# Interface edits in a nanobody designed against a bacterial acylphosphatase

Target acylphosphatase: MNKELNLNISGRVQGVYFRVYAEKEANKLGLNGYVKNEGDGSVSIVAQGNKDKLDLFFEWAKHGPNMAYVKKIKMTLKDTKKDYKNFTIIY

Starting nanobody: QVQLQESGGGLVQAGGSLRLSCAASGHTDDISIRGWFRQAPGKEREFVGAIFTEVGSKSYADSVKDRFTISRDNAKNTVYLEMNNLKPEDTAVYYCAASESYERISSDPPNWDYWGQGTQVTVSS

A model of the two together, with the target as the first chain:
């Protein structure tokens, strides 16, 4: 049913509109959760929704926006523990 | 710990096909990606392809795109590499690997957590 995709993305991923495009993609796919920049230069994403939509979101996240360079991804996929109501950028 | 074992290597004529297998055992719950690398004599180990086992997303090196296919059987904890239309330049030791994370391939050595022992693939002209 609903699953939760957790991503930590490293590389040239901050300062390239990664979070803005992640929000756009998540909204297009009907996913809830959040995206935030981490202090170590990475971007963290939590996305919840239908498995097929999460697969599509992951395909986008592998590359990010055109100006990004994704060097490394950590990902997990699991059952949801708490429900987010929308997809937000956390500052 | 995770252990990886390759099988299916051998000698094949150019134009032929082989299927490599990589069985995983141990504590595989945190493994998110399985992949294949190869190392020809005198060359650096290079990325061949990978699969994110839970989401099914795949990536391939340009040199093997359209000829090689990665697949998985999660019930057997096994990943496969189907190699078609083999060429002499595909001759190498093929290694399977596994990791919690995917690192985009560059000229630098990959940083994957677990490695198999390797299996030889030899393509004769």
């Amino acid at each position: 049913m609903n699953k939760e995709l957790n991503l930590n993305i490293s590389g040239r991923v901050q300062g390239v509109y990664f979070r803005v495009y992640a929000e756009k993609e998540a909204n297009k796919l009907g996913l809830n959760g959040y995206v935030k920049n981490e202090g170590d230069g990475s971007v963290s994403i939590v996305a919840q929704g239908n498995k097929d939509k999460l697969d599509l979101f992951f395909e986008w996240a592998k590359h990010g926006p055109n100006m990004a360079y994704v060097k490394k991804i950590k990902m997990t996929l699991k059952d949801t523990k708490k429900d987010y109501k929308n997809f937000t950028i956390i500052y | 710990q995770v252990q990886l074992q390759e099988s299916g290597g051998g000698l094949v004529q150019a134009g032929g096909s082989l299927r490599l297998s990589c069985a995983a055992s141990g504590h595989t719950d945190d493994i998110s990606i399985r992949g294949w690398f190869r190392q020809a004599p005198g060359k650096e180990r290079e990325f061949v392809g990978a699969i994110f086992t839970e989401v099914g997303s795949k990536s391939y090196a340009d040199s093997v795109k359209d000829r090689f296919t990665i697949s998985r059987d999660n019930a057997k904890n096994t990943v496969y590499l189907e190699m078609n239309n083999l060429k002499p330049e595909d001759t190498a030791v093929y290694y399977c690997a596994a990791s919690e994370s995917y690192e985009r391939i560059s000229s630098d050595p990959p940083n994957w957590d677990y490695w198999g022992q390797g299996t030889q693939v030899t393509v004769s002209s």

The site pairs a target helix, bearing Lys51, Asp55, Phe58, Glu59 and Lys62, with a strand running from Tyr69 to Leu77. Target Phe58 and Met75 form a hydrophobic patch, while Lys71, Lys72 and Lys74 line the strand with positive charge. The binder's CDR2 loop covers the helix and patch, CDR3 follows the strand, and CDR1 reaches target Met75.

Numbering is sequential along each chain and follows no antibody scheme. All complexes described here are models, and all binding outcomes are predicted from them rather than measured. Each mutant is made from and compared with the baseline, the best design so far, which is initially the starting nanobody.

## The hydrophobic patch and the adjoining strand

The first mutant carries alanine in place of Phe52, leucine in place of Glu100 and glutamate in place of Ser101. In the baseline, Phe52 rests on target Phe58 and Met75, Glu100 grazes target Lys74 and Met75, and Ser101 lies against target Lys72 and Lys74. Together, the edits shift predicted binding unfavorably. No reliable pose emerges, and although the lost aromatic ring is a plausible cause, the edits cannot be separated.

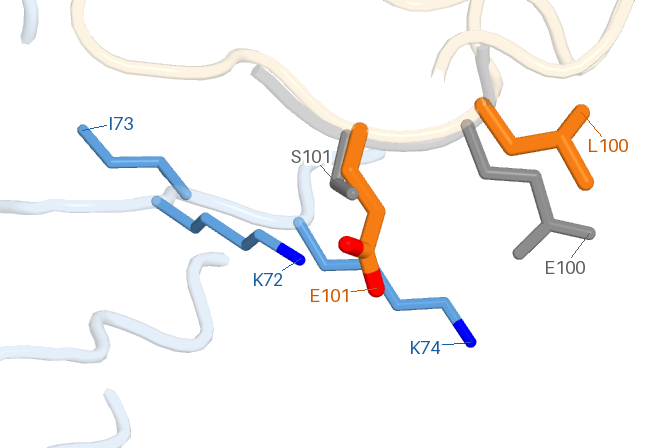
Glutamate in place of Ser101 and leucine in place of Glu100, with old side chains gray, new ones orange, and target Lys72, Ile73 and Lys74 blue. The close-ups each come from a single predicted structure, whose polar contacts are dashed; some don't hold up in repeat predictions, and the text doesn't count them.

Threonine in place of Ser57 comes with glycine in place of both Tyr102 and Arg104. Ser57 hydrogen-bonds to target Glu59 and Lys62, while Tyr102 and Arg104 pair backbone to backbone with target Ile73 and Lys71, respectively. The effect on this binder is lower predicted affinity. Its placement is uncertain, but two glycines may leave CDR3 too flexible to hold the strand.

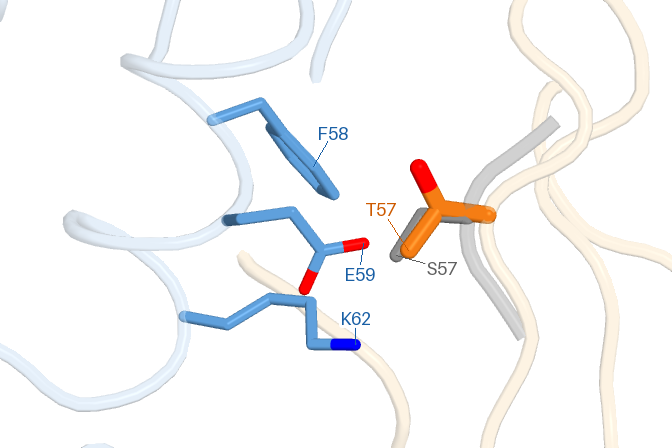
Threonine in place of Ser57, overlaid on the baseline pose, with target Phe58, Glu59 and Lys62.

Glycine in place of Ser32 and arginine in place of Ser101 alter residues that touch target Met75 and target Lys72 and Lys74, respectively. Computationally, this mutant binds less favorably than the baseline. Its contacts are unresolved, though arginine may be repelled by the lysines.

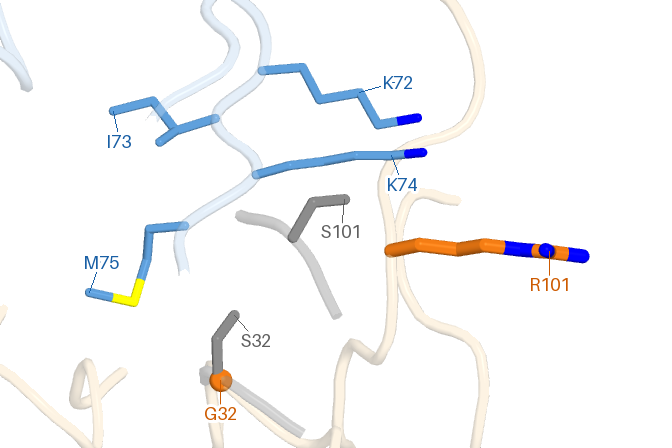
Arginine in place of Ser101 and glycine in place of Ser32, overlaid on the baseline pose, with target Lys72 through Met75.

Alanine in place of Phe52, now alone, removes the ring that sits on target Phe58 and Met75. Placed in the baseline, it shifts modelled binding unfavorably. The mutant has no dependable pose, and a methyl group is probably too small to cover the patch.

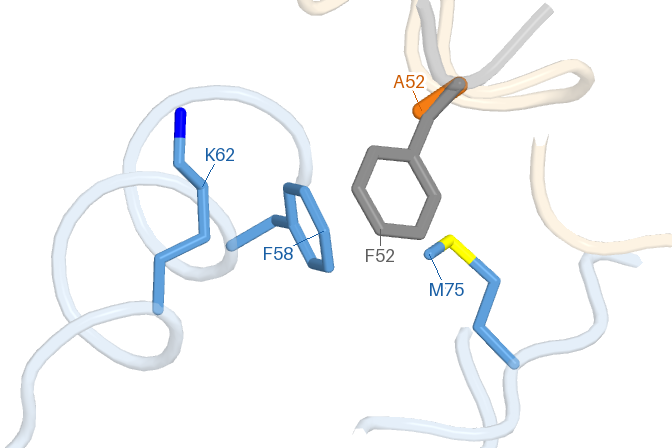
Alanine in place of Phe52, with target Phe58, Lys62 and Met75.

Another mutant combines isoleucine in place of Glu100, arginine in place of Ser101 and tyrosine in place of Arg104. The first two positions adjoin target Lys74, while Arg104 lies along target Tyr69 to Lys71 and hydrogen-bonds to the backbone of target Lys62 and Val70. The combination lowers predicted affinity. No new contacts can be assigned, but tyrosine is unlikely to reproduce the branched hydrogen bonding of arginine.

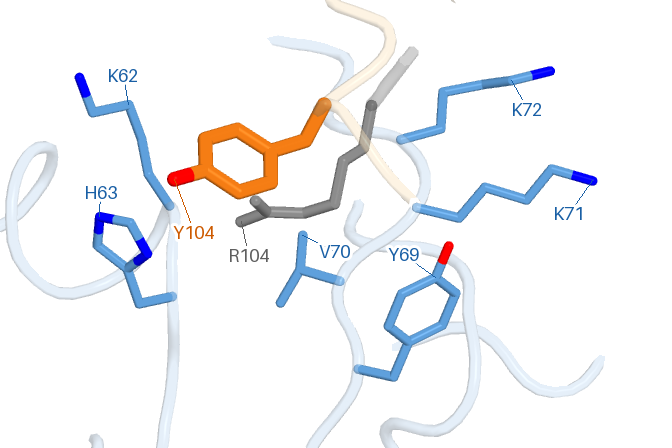
Tyrosine in place of Arg104, with target Lys62, His63 and Tyr69 through Lys72.

## The helix face and the edges of the patch

Leucine in place of Ser57 replaces a residue that touches target Phe58 and hydrogen-bonds to target Glu59 and Lys62. In the computation, this binder compares unfavorably with the baseline. Its pose is unsettled, perhaps because leucine adds bulk and offers no hydroxyl to the charged pair.

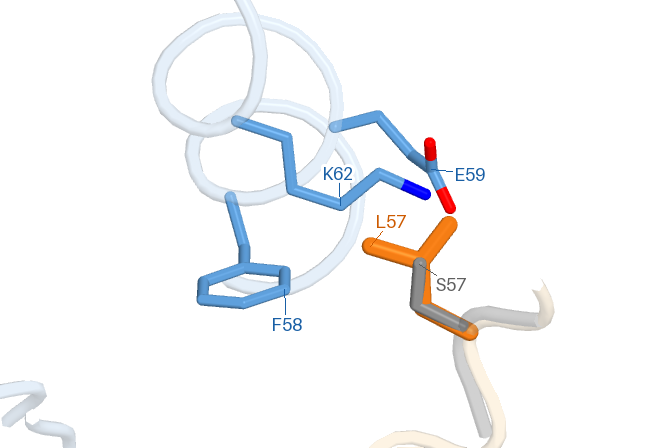
Leucine in place of Ser57, overlaid on the baseline pose, with target Phe58, Glu59 and Lys62.

Threonine in place of Val55 accompanies tyrosine in place of Ser57 and threonine in place of Ser101. Val55 sits on target Phe58 and Met75, and the serines meet the helix and strand, respectively. These edits move predicted binding in an unfavorable direction. With no trustworthy pose, added polarity on the patch and crowding at the helix both remain possible causes.

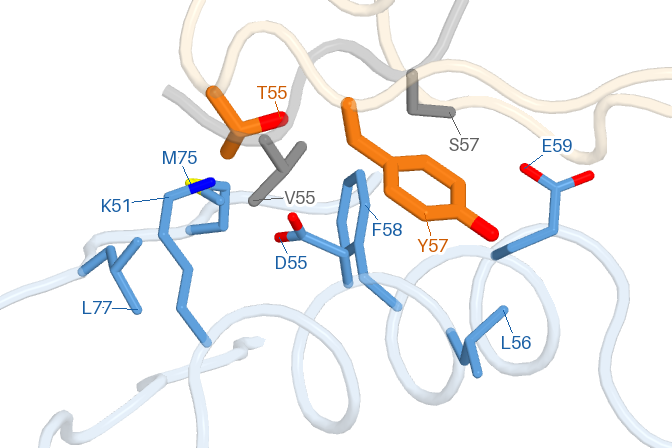
Threonine in place of Val55 and tyrosine in place of Ser57, with target Asp55, Phe58, Glu59 and Met75.

Tyrosine in place of Ser32 is paired with aspartate in place of Glu54. Ser32 touches target Met75, while Glu54 leans on target Leu77 and makes a backbone hydrogen bond to target Lys51. The pair reduces expected affinity. The model leaves the contacts undefined, though tyrosine may be too large for this position.

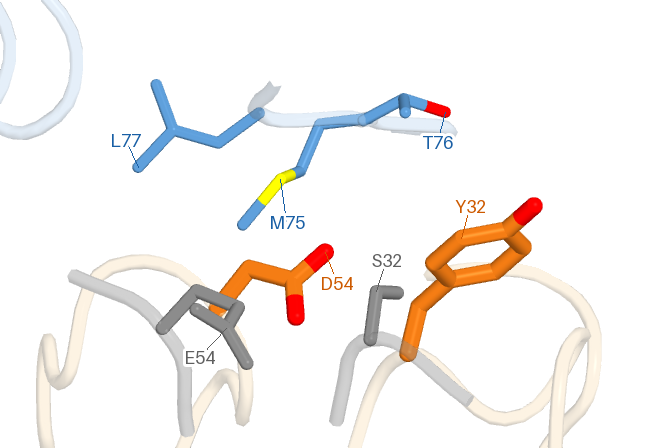
Aspartate in place of Glu54 and tyrosine in place of Ser32, with target Met75, Thr76 and Leu77.

## The strand and its lysines

Asparagine in place of Lys58 joins phenylalanine in place of Tyr102 and asparagine in place of Arg104. The original residues make backbone hydrogen bonds to target Lys62, Ile73 and Lys71, respectively. Computationally, the mutant binds less well than the baseline. It finds no clear pose, and losing the long reach of arginine may contribute.

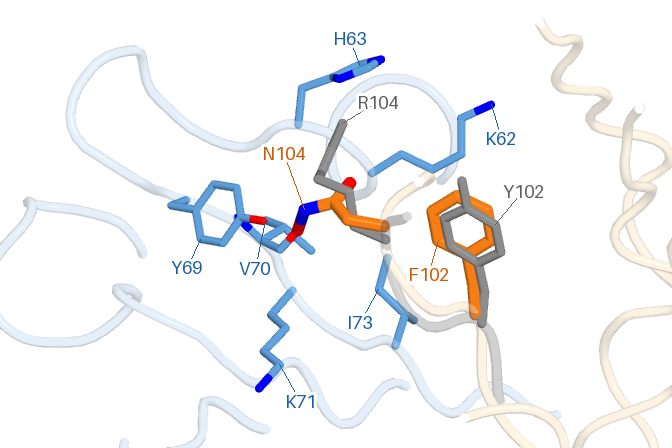
Asparagine in place of Arg104 and phenylalanine in place of Tyr102, with target Lys62, Tyr69, Val70, Lys71 and Ile73.

Valine in place of Tyr102 changes a residue whose backbone pairs with target Ile73. This single edit shifts predicted binding unfavorably. The new contacts are uncertain, but the result suggests that a side chain can matter even where the evident contact is through the backbone.

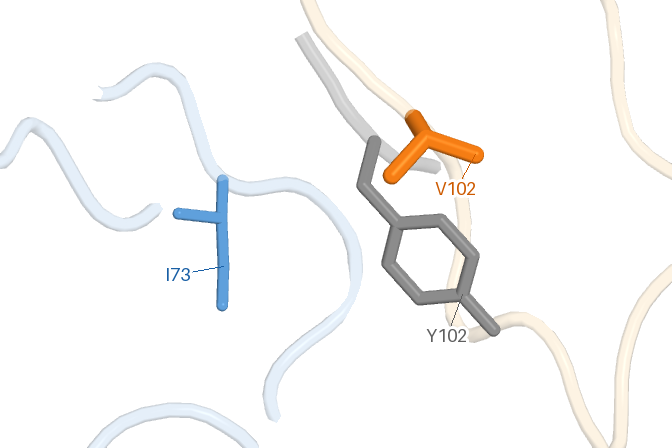
Valine in place of Tyr102, with target Ile73.

Arginine in place of Ser101 is next made alone, where serine meets target Lys72 and Lys74. Its effect is to lower computed affinity. No convincing pose results, and repulsion between like charges is a reasonable inference.

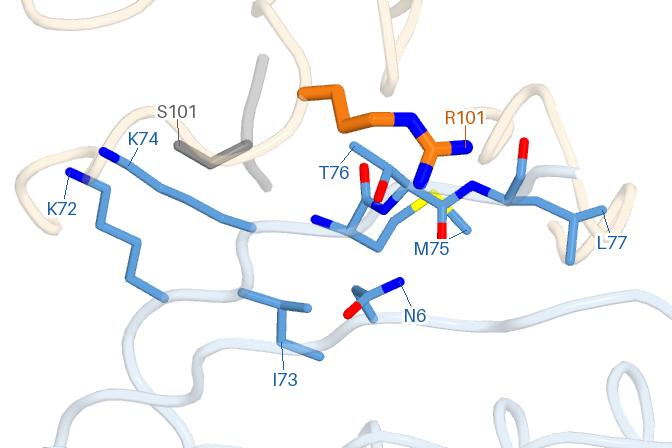
Arginine in place of Ser101, overlaid on the baseline pose, with target Asn6 and Lys72 through Leu77.

## CDR2 along the helix

Leucine in place of Phe52, tyrosine in place of Ser57 and aspartate in place of Glu100 alter residues that respectively cover the patch, bond to the helix and brush the strand. The modelled binder fares worse than the baseline. Its geometry is unreliable, but the loss of the ring and of the small serine echoes the single edits at binder positions 52 and 57.

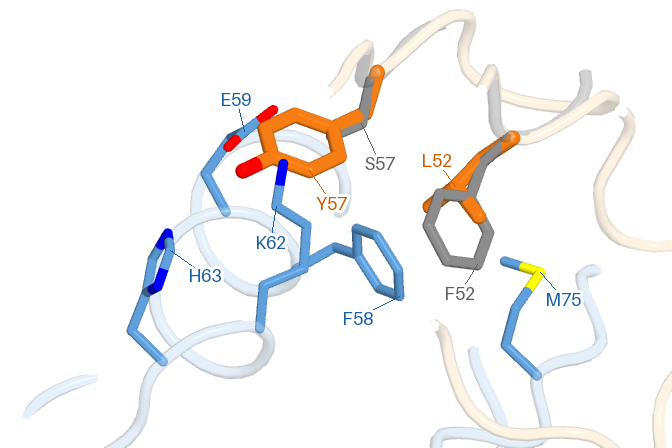
Tyrosine in place of Ser57 and leucine in place of Phe52, overlaid on the baseline pose, with target Phe58, Glu59, Lys62 and Met75.

Asparagine in place of Gly56 adds a side chain where the binder has no steady target contact. Placed in the baseline, it shifts predicted binding favorably. Asn56 settles against target Asp55 and makes a backbone hydrogen bond to it. Elsewhere, binder Phe52 gains contact with target Lys62, while binder Ser32 eases off target Met75. The added hold on the helix probably explains the gain, and this mutant becomes the baseline.

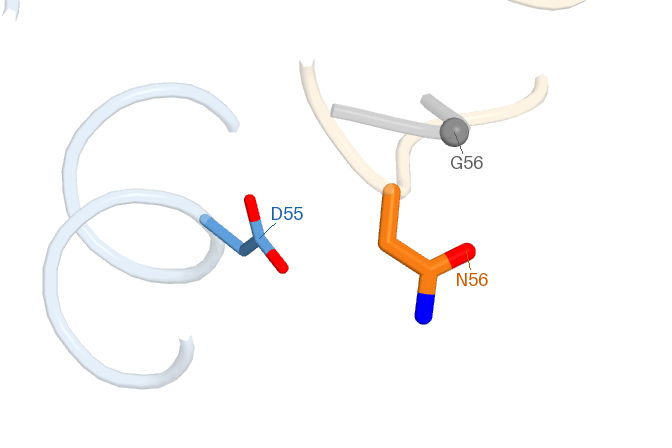
Asparagine in place of Gly56, with target Asp55.

## Contacts spanning helix and strand

Alanine in place of Lys58 is combined with arginine in place of Ser101. Binder Lys58 now only skims target Glu59 and Lys62, and Ser101 still meets target Lys72 and Lys74. These edits lower predicted affinity sharply. No firm pose is obtained, and charge repulsion at Arg101 may again contribute.

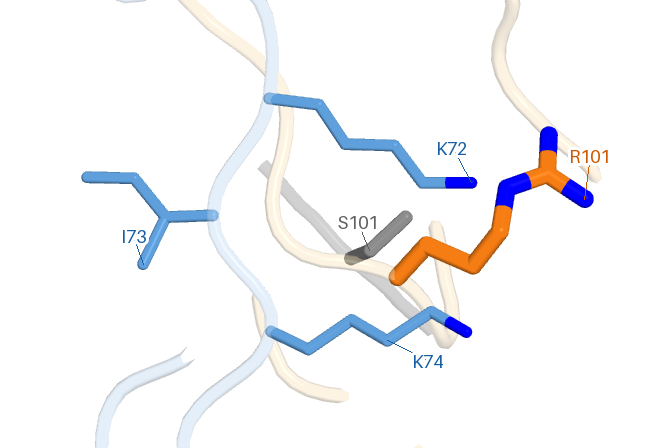
Arginine in place of Ser101, overlaid on the baseline pose, with target Lys72, Ile73 and Lys74.

Arginine in place of Lys58 comes with leucine in place of Tyr102. Binder Lys58 hardly reaches the helix, whereas Tyr102 both rests on target Ile73 and pairs with its backbone. Computationally, this mutant binds far less favorably than the baseline. Its contacts cannot be read, but leucine, like valine earlier, may be a poor substitute for the aromatic ring.

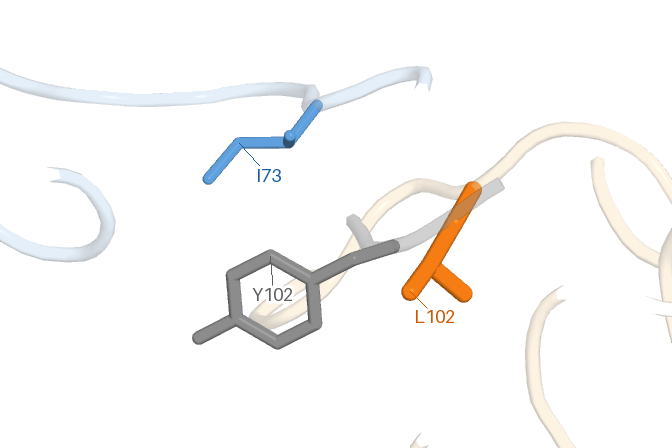
Leucine in place of Tyr102, with target Ile73.

Glutamate in place of Ser101 and tryptophan in place of Tyr102 change neighbors that together contact target Lys72, Ile73 and Lys74. The pair shifts modelled binding favorably and joins Asn56 in the baseline. Glu101 lies against target Lys74, and Trp102 keeps the backbone pairing while spreading over target Lys62, Lys72 and Ile73. Binder Ser59 loses its hydrogen bond to target Lys62. The broader ring and the complementary charge may both help, although neither is tested alone.

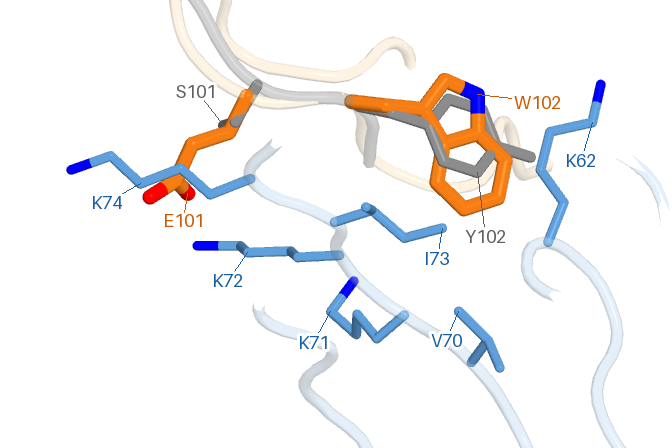
Tryptophan in place of Tyr102 and glutamate in place of Ser101, with target Lys62 and Val70 through Lys74.

The next mutant has valine in place of Ser32, lysine in place of Glu54 and glutamate in place of Pro110. Ser32 grazes target Met75, Glu54 meets target Lys51 and Leu77, and Pro110 has no persistent target contact. The edits raise predicted affinity greatly, and all three enter the baseline.

Val32 now rests on target Met75, and Lys54 stretches along target Met75, Thr76 and Leu77 while keeping the backbone hydrogen bond to target Lys51. Glu110 makes no lasting target contact, and binder Ser57 slips off target Phe58. Fuller packing around target Met75 is a likely reason, but no single edit can take the credit.

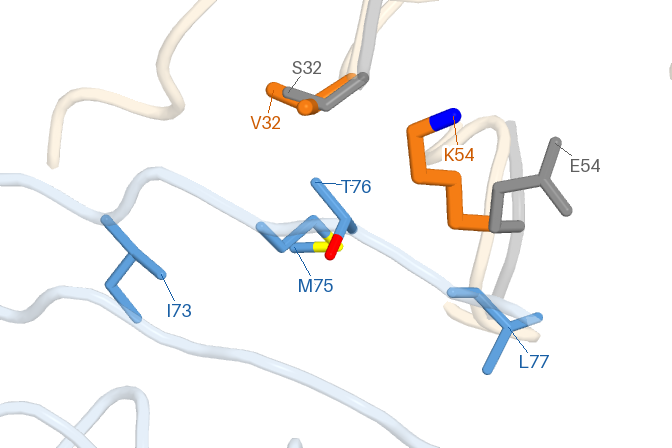
Lysine in place of Glu54 and valine in place of Ser32, with target Ile73, Met75, Thr76 and Leu77.

Isoleucine in place of Phe52 and aspartate in place of Asn56 alter the ring on target Phe58 and Met75 and the residue bonded to target Asp55. In the computation, this binder compares very unfavorably with the baseline. Ile52 still meets the patch, but Asp56 loses the hydrogen bond and only brushes target Lys51 and Asp55. Binder Val55 gains contact with target Asp55, binder Glu103 forms a salt bridge with target Lys72, and binder Arg104 loses its packing against target Lys71. Repulsion between the aspartates and the missing ring may both contribute.

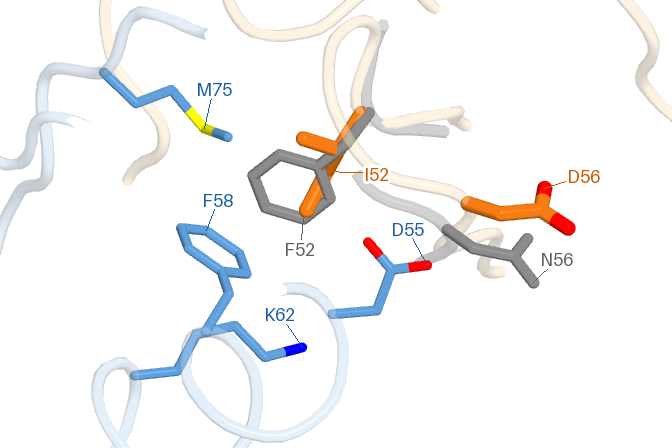
Isoleucine in place of Phe52 and aspartate in place of Asn56, with target Asp55, Phe58, Lys62 and Met75.

Valine in place of Phe52 and aspartate in place of Glu103 shorten side chains that touch the hydrophobic patch and target Lys72, respectively. Placed in the baseline, they shift predicted binding unfavorably. Val52 still reaches target Phe58 and Met75, Asp103 forms salt bridges with target Lys71 and Lys72, and binder Ser57 and Trp102 gain contact with target Phe58. These contacts do not explain the decline, though valine may bury the patch less fully than phenylalanine.

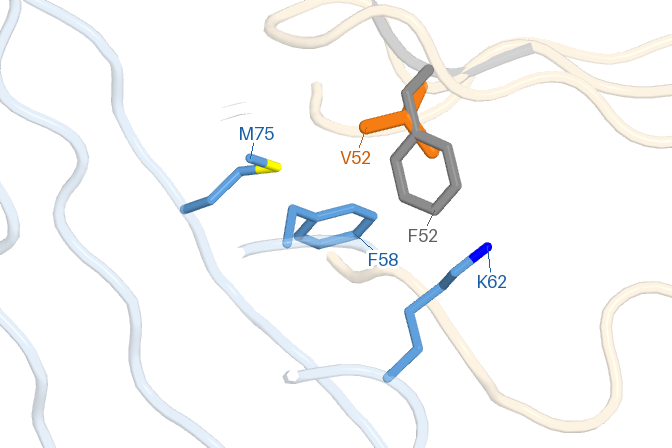
Valine in place of Phe52, with target Phe58, Lys62 and Met75.

## The whole interface

The best design carries Val32, Lys54, Asn56, Glu101, Trp102 and Glu110. It is predicted to bind far better than the starting nanobody, and its interface is modelled with confidence.

Final nanobody: QVQLQESGGGLVQAGGSLRLSCAASGHTDDIVIRGWFRQAPGKEREFVGAIFTKVNSKSYADSVKDRFTISRDNAKNTVYLEMNNLKPEDTAVYYCAASEEWERISSDPENWDYWGQGTQVTVSS

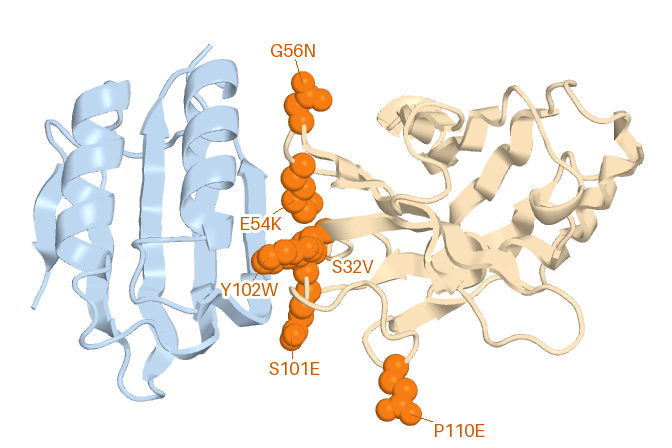
The final complex, with the target pale blue, the binder pale orange and side chains that differ from the start as orange spheres.

Over the target's Phe58 and Met75 patch, the predictions favor an aromatic ring at binder position 52, supported by nonpolar Val32 and Val55 and a long side chain at position 54. Along the helix, they favor compact, neutral hydrogen-bonding residues, with Asn56 facing target Asp55 and Ser57 facing target Glu59 and Lys62.

Along the strand, they favor backbone pairing through a large aromatic residue at binder position 102 and arginine at 104. Acidic residues suit the nearby lysines: in the final model, Glu101 forms salt bridges with target Lys72 and Lys74, and Glu103 lies against target Lys72. The support for Val32, Lys54, Glu101 and Trp102 comes from combined edits, and Glu110 has no evident interface role.

The predictions argue most directly against shrinking binder Phe52, placing a bulky residue at position 57, putting arginine at 101 or trading the ring at 102 for an aliphatic side chain. With less certainty, because those edits come only in combinations, they also disfavor an acid at position 56 and the replacement of Arg104.